A binder for this site has to cover exposed hydrophobic side chains on a helix and neighbouring strands while also accommodating the polar side chains and backbone groups around them, since burying a polar group without a partner costs energy. The target is a putative Se/S carrier protein-like domain-containing protein from Bacillota, possibly just one domain of it, and the binder is a nanobody.

Target sequence: MKYTVVFHTQSGAIKFDSKMQKMKIPCLLQPVPRKLSSSCGICVRLTYAEDVKALMEPEIERIYRDVSSNEYELMYENE

Starting nanobody: EVQLLESGGGEVQPGGSLRLSCAASGFTFSEAIMSWYRQAPGKQREWVSTIIFIGYTSYAESVKGRFTISRDNAKNTLYLQMSSLRAEDTAVYYCATTDGKDYGGGEDGVAYWGQGTLVTVKP

Here is the predicted structure of the unmutated complex.
């Protein structure tokens, strides 16, 4: 499945992107799509076959599932 | 006012190299999310690369290992070093920034675009 992860800070996004690369999980750090709001303007797009809840961290603001190129479903959210 | 002025485009043979530049003004360049996008004839504009304020970079899979994004904060200039160019890299290349205030990401999140510079890789 494909997901878009948004973060509270750019530092959080970088840390997550680096972790995904070390775990060999396909991912790309990109600007957040305008349809999605975030605190820092940067997201990580990833492809993950298992339960994405296992990837939650305090730095993550929200995880969306990519329904289509311009449609997203909210899966998980931190405060 | 925000201005983004691309240069360095031109014609090149397959396997060749070009360096694109984008002169930026009207915003705090050193704190901006800066990106390159491209649009080939008959196709949608696609994301190429992003650099964020601390120098962390990311690339589209199609250009990884061939393109390098960089910036010079003293000159307010964004660069794209392109090497091992292929016919499918032929496109108008755009410099882009989000300016940060309205949340930004991807093509839908880009607040400002340059006018573009044409790169043609000959068959």
């Amino acid at each position: 499945m494909k997901y878009t992860v948004v973060f509270h800070t750019q530092s959080g996004a970088i840390k997550f992107d680096s972790k995904m690369q070390k775990m060999k999980i396909p991912c790309l750090l990109q600007p957040v799509p305008r349809k999605l709001s975030s605190s820092c303007g940067i997201c990580v797009r990833l492809t993950y076959a298992e339960d994405v809840k296992a990837l939650m961290e305090p730095e993550i603001e929200r995880i969306y599932r990519d329904v289509s190129s311009n449609e997203y479903e909210l899966m998980y959210e931190n405060e | 006012e925000v201005q983004l002025l691309e240069s360095g485009g031109g014609e090149v043979q397959p396997g060749g190299s070009l360096r694109l530049s984008c002169a930026a003004s009207g915003f705090t360049f050193s704190e901006a999310i800066m990106s390159w996008y491209r649009q080939a004839p008959g196709k949608q504009r696609e994301w190429v690369s992003t650099i964020i304020f601390i120098g962390y970079t990311s690339y589209a899979e199609s250009v990884k290992g061939r393109f390098t994004i960089s910036r010079d904060n003293a000159k307010n200039t964004l660069y794209l070093q392109m090497s091992s160019l292929r016919a499918e890299d032929t496109a108008v290349y755009y410099c882009a920034t989000t300016d940060g205030k309205d949340y930004g990401g991807g093509e839908d999140g880009v607040a400002y675009w340059g006018q573009g510079t044409l790169v043609t890789v000959k068959p």

All structures and binding outcomes here come from prediction, with nothing measured. Numbering runs sequentially along each chain and follows no antibody scheme. Mutations are always in the binder, and each step is compared with the parent sequence, meaning the best design so far.

Step 1 combines Y56T and G105R. In CDR2, Y56 lies against target I14, D17 and L29 and hydrogen-bonds to D17 and S18, while G105 in CDR3 pairs backbone to backbone with target R34. On this prediction, the pair would make binding weaker. The variant cannot be placed reliably on the target. Threonine probably lacks the reach of tyrosine, but either mutation could be responsible.

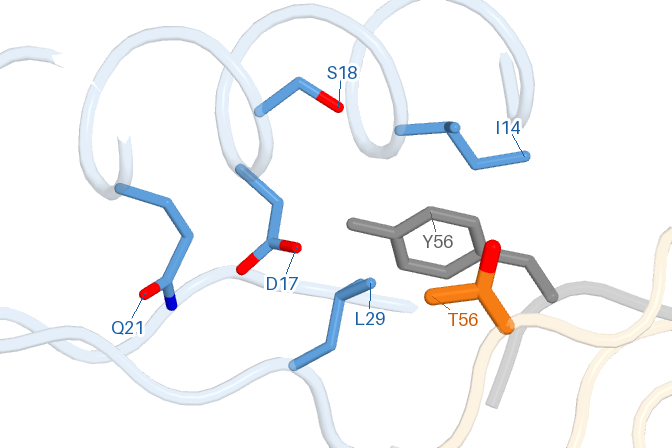
Y56T beside target I14, D17, S18, Q21 and L29, with the old side chain gray, the new one orange and target residues blue. Dashes in these pictures mark polar contacts in a single prediction; the text counts only contacts that most of the models share.

Step 2 makes S58D, Y59A and G109Q. S58 rests on target L29 and hydrogen-bonds to its backbone, Y59 grazes target L28, and G109 grazes target V32 and R34. The variant shows greatly reduced predicted binding, and its pose is uncertain. A carboxylate may be a poor substitute for the serine hydroxyl, though this step cannot separate the three mutations.

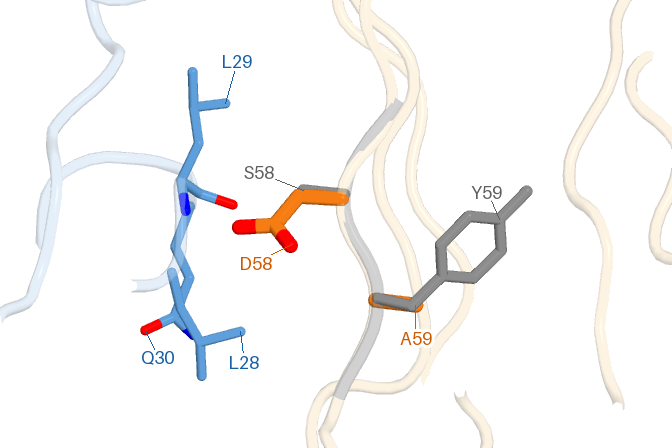
S58D and Y59A near target L28, L29 and Q30, with the variant laid onto the parent's pose.

Step 3 tries Y103F and A111G in CDR3, where Y103 contacts target S37 and S38 and A111 brushes target R34. Think of the pair as roughly neutral for predicted binding, so the parent stays. F103 sits against target G41 and G111 has no lasting contact, which suggests that the tyrosine hydroxyl is dispensable.

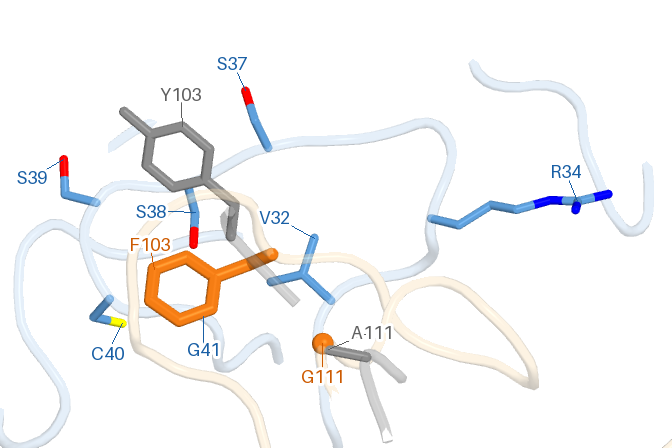
Y103F and A111G with target V32, R34 and S37 through G41.

Step 4 pairs F53I with D108I. F53 in CDR2 leans on target Q10, and D108 in CDR3 only just reaches target R34. In terms of predicted binding, this is a large improvement, and the variant becomes the parent sequence.

The pose shifts. I53 fits against target Q10, S11 and I14, and the backbones of both I53 and binder E31 hydrogen-bond to Q10. I108 settles against target V32, L36, S37 and S38, pairing its backbone with that of L36. Isoleucine plausibly fits the helix better than a flat ring and covers the loop better than a charged aspartate, but neither mutation can take the credit alone.

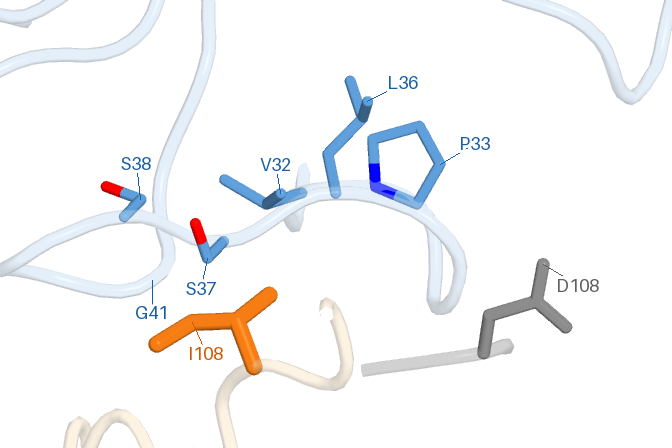
D108I among target V32, P33, L36, S37, S38 and G41, with the old binder laid onto the new pose.

Step 5 introduces I52V and E107D. I52 contacts target Q10, I14, L29 and I42, whereas E107 skims target R34 and L36. Were the binder to take on both, the expected result would be a large loss of binding. V52 retains only I14 and I42, and D107 skims target P33 and R34. Binder I53 also leaves S11 and I14, and the E31 bond to Q10 disappears. Valine may underfill the hydrophobic patch, although E107D could contribute.

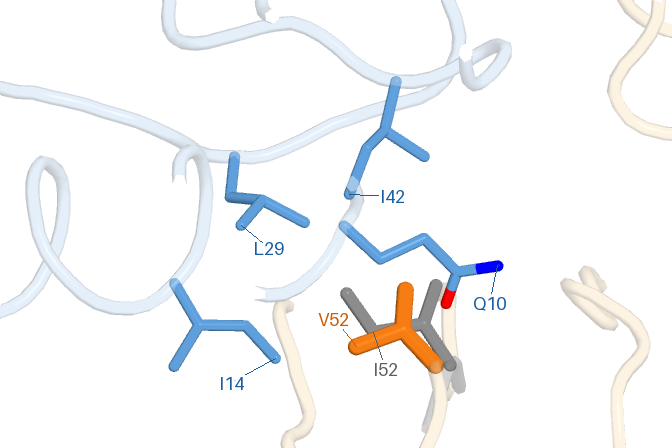
I52V with target Q10, I14, L29 and I42.

Step 6 makes T50I, I52L and S58Y. T50 touches target P31, I52 spans the patch just described, and S58 bonds to the target L29 backbone. On this prediction, the set would make binding much weaker. I50 keeps P31, but L52 gives up Q10, and Y58 touches L29 without the hydrogen bond. Binder I33 loses target G41 and I42, and E31 loses its bond. Added bulk may stop CDR2 from seating closely.

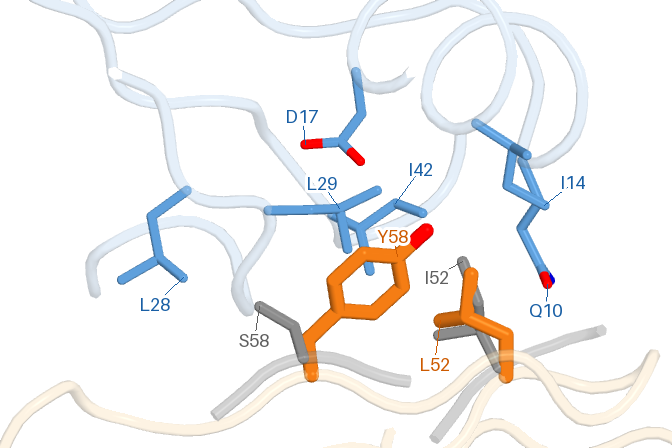
I52L and S58Y with target Q10, I14, D17, L28, L29 and I42.

Step 7 is G106W alone, at a CDR3 glycine lying loosely along target R34 through S37. The variant shows reduced binding in the model. Despite its size, W106 merely brushes R34, and the E31 bond to Q10 is lost. The loop may need the small size or flexibility of glycine here.

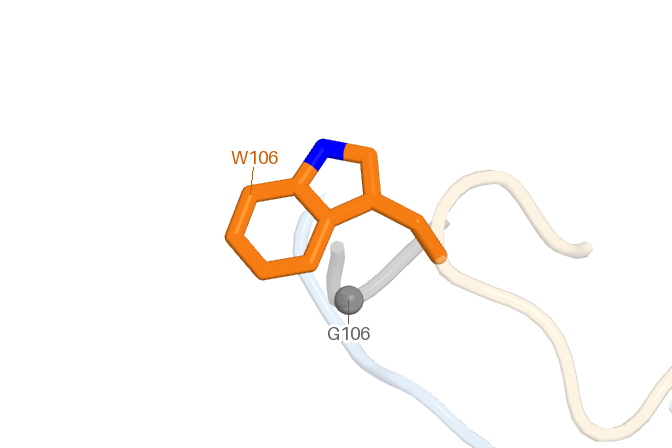
G106W with the old binder laid onto the new pose and no target residue near enough to draw.

Step 8 combines I33M, G106S and I108D. I33 in CDR1 contacts target Q10, G41 and I42, G106 skirts the target loop, and I108 lies against that loop with its backbone bonded to L36. Think of this as a major downgrade to predicted binding. M33 keeps only I42, S106 has no stable contact, and D108 meets R34 instead. Binder E31 and I53 both let go of Q10. This fits a useful role for I108, though the reversal is not isolated.

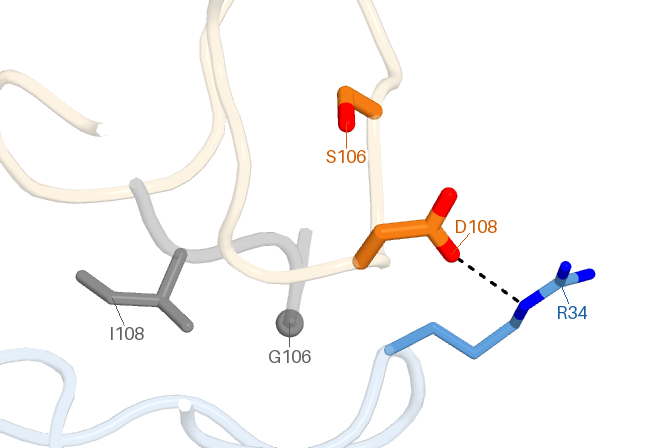
I108D and G106S near target R34, with the old binder laid onto the new pose.

Step 9 makes G55N, at a CDR2 position with no consistent target contact. In terms of computed binding, it is an improvement, and it joins the parent sequence. N55 has no consistent contact either, so the contacts do not explain the gain.

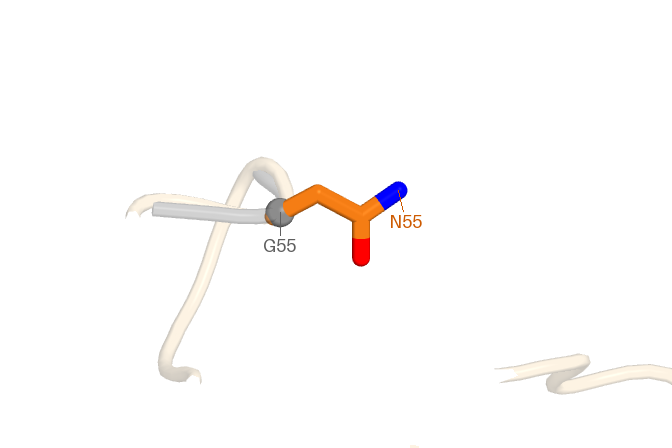
G55N, with no target residue close enough to draw.

Step 10 tries K101P, where the CDR3 lysine makes no lasting contact with the target. Were the binder to take it on, the predicted result would be essentially no change, and the parent keeps lysine. Proline also stays clear of the target, which probably explains the tolerance.

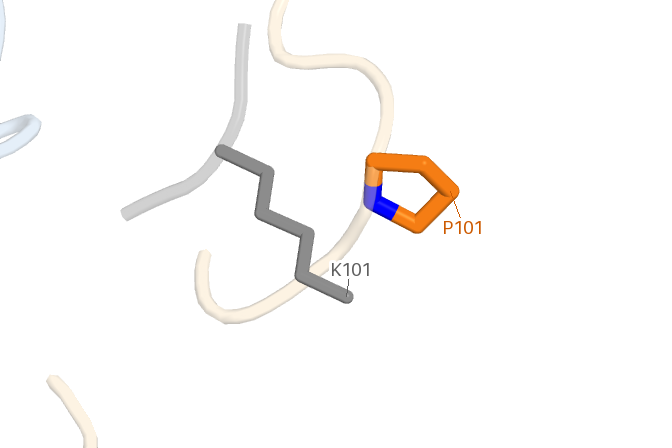
K101P with the old binder laid onto the new pose and no target residue in drawing range.

Step 11 brings I54L, T98N and G100K. I54 rests on target I14, while in CDR3 T98 grazes target G41 and G100 grazes S38 through G41. On this prediction, the three would make binding stronger, and all are carried forward. L54 eases away from I14, N98 lightly touches target P31, V32 and G41, and K100 lies against S39. That firmer lysine contact is a plausible source of the gain, but it is not tested separately.

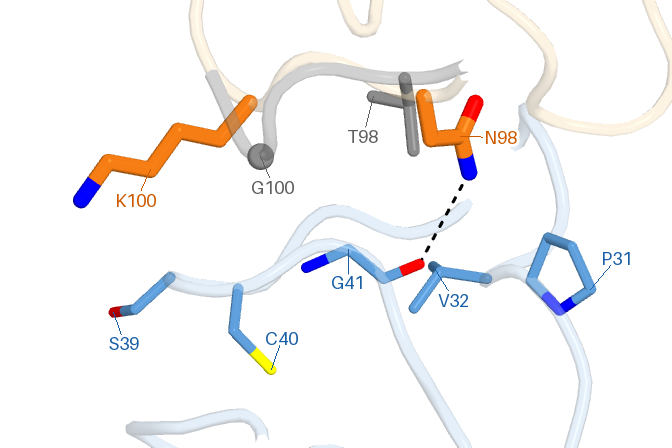
G100K and T98N with target P31, V32, S39, C40 and G41.

Step 12 is E31N, at the CDR1 residue whose backbone bonds to target Q10. The variant shows about the same predicted binding and is not adopted. N31 makes the same bond, presumably because a main-chain interaction depends little on which of these side chains is attached.

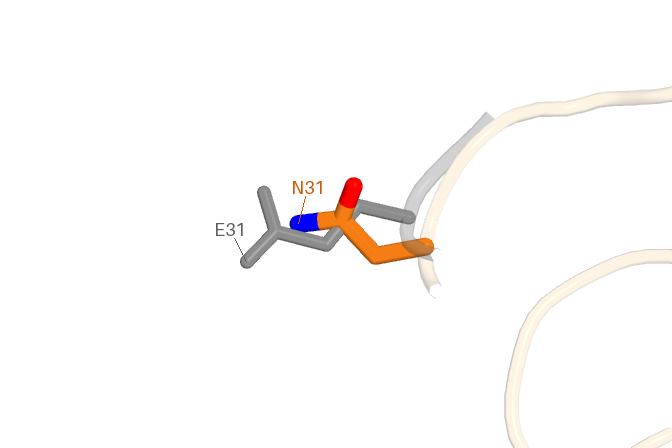
E31N, with no target residue close enough to draw.

Step 13 makes Y103L, at a tyrosine that has no steady contact in the current parent. Think of it as neutral for modelled binding, leaving the parent unchanged. L103 is likewise unengaged, so an aromatic ring seems unnecessary here.

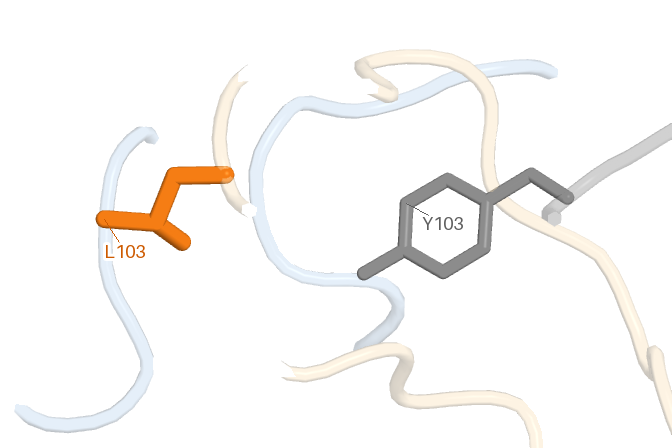
Y103L with the old binder laid onto the new pose and no target residue near enough to show.

Step 14 is S58V, replacing the serine that touches target L29 and bonds to its backbone. In terms of predicted binding, it is a long way backward from the parent sequence. V58 still touches L29, but the hydrogen bond is gone. Framework W47 loses target P31, while binder I108 gains target C40. This single mutation pins the loss on position 58, most likely because valine has no hydroxyl to offer the strand.

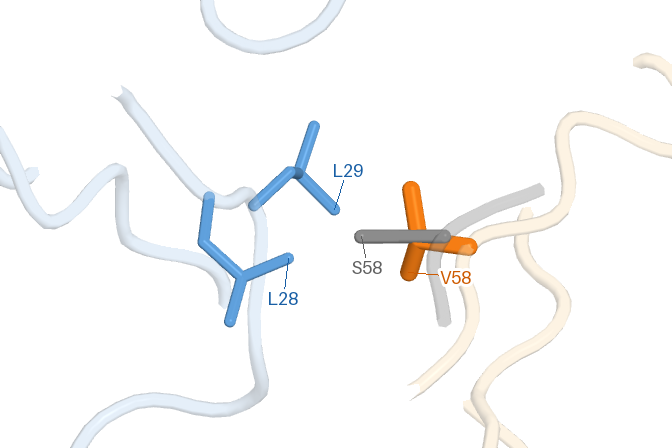
S58V beside target L28 and L29.

Step 15 tries L54M, where leucine only brushes target I14. Were the binder to take it on, expected binding would hardly change, so leucine stays. M54 has no persistent contact, suggesting that the light touch on I14 is worth little.

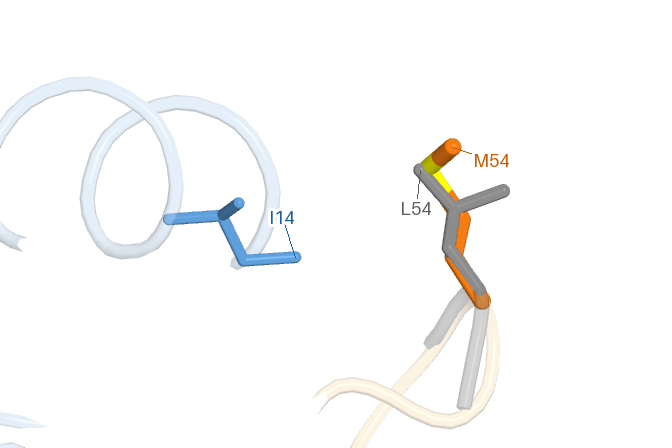
L54M near target I14.

Step 16 combines I33L, I53L and Y103N. I33 contacts target G41 and I42, I53 covers target Q10, S11 and I14, and Y103 has no regular partner. On this prediction, the combination would make binding weaker. L33 adds target P31 and N103 grazes S39. L53 keeps its contact and backbone bond with Q10 but loses S11 and I14, and the E31 bond goes too. Leucine's different branching may fit the helix less well, though the other mutations cannot be excluded.

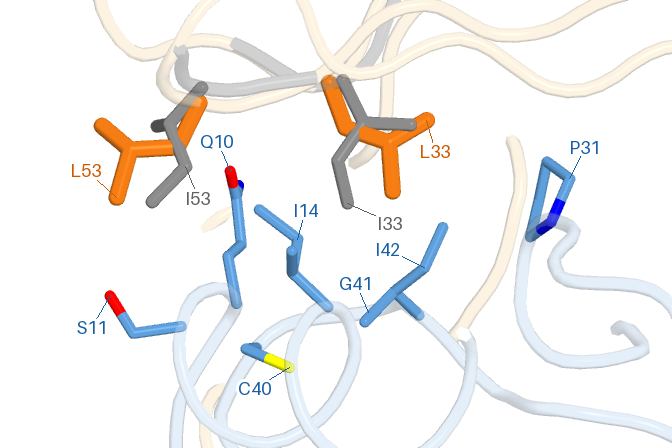
I33L and I53L with target Q10, S11, I14, P31, C40, G41 and I42.

Step 17 pairs S58M with G106R. S58 holds the target L29 backbone, and G106 has no steady contact in this parent. The variant shows sharply reduced predicted binding. M58 touches target L29, Q30 and I42 without the hydrogen bond, and R106 skims S37 and S38. Binder I33 gains target Q10, but W47 loses L28, I52 loses L29, and Y56 no longer lies against D17. Extra nonpolar contact apparently cannot replace the serine's bond, although losing glycine at 106 may also hurt.

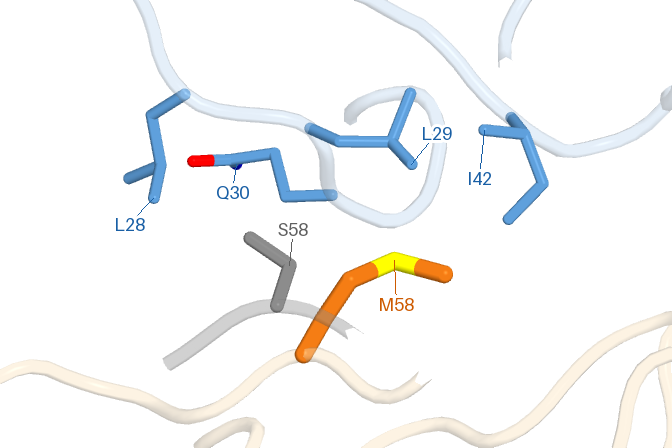
S58M with target L28, L29, Q30 and I42.

The best design overall is the one from step 11. It carries F53I, I54L, G55N, T98N, G100K and D108I, has a confidently modelled interface, and is predicted to bind far better than the start.

Final nanobody: EVQLLESGGGEVQPGGSLRLSCAASGFTFSEAIMSWYRQAPGKQREWVSTIIILNYTSYAESVKGRFTISRDNAKNTLYLQMSSLRAEDTAVYYCATNDKKDYGGGEIGVAYWGQGTLVTVKP

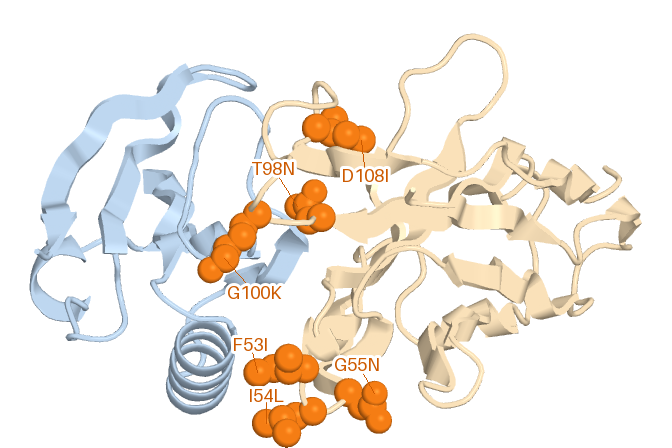
The final complex, with the target pale blue, the binder pale orange and side chains that differ from the start as orange spheres.

The predictions favor an interface centred on CDR2. That means isoleucine at 52 over target Q10, I14, L29 and I42, isoleucine at 53 along the helix, and a small hydrogen-bonding serine at 58 for the L29 backbone. Tyrosine at 56 supplies both a ring for packing and a hydroxyl for target D17 and S18. Around this core, binder I33 covers target G41 and I42, W47 covers L28, Q30 and P31, and the backbones at 31 and 53 hold Q10.

The predictions also favor asparagine at 55, for unclear reasons, and the combinations that introduce I108 and K100 in CDR3, although I108 is not among the main contacts of the final model. Positions 31, 54, 101 and 103 appear to allow some variation.

The main thing to avoid is replacing S58, since every variant that does so has far weaker predicted binding. Tryptophan at 106 is also disfavored. On the less direct evidence of combined mutations, so are shrinking Y56, restoring aspartate at 108, and even conservative swaps of the isoleucines at 33, 52 and 53.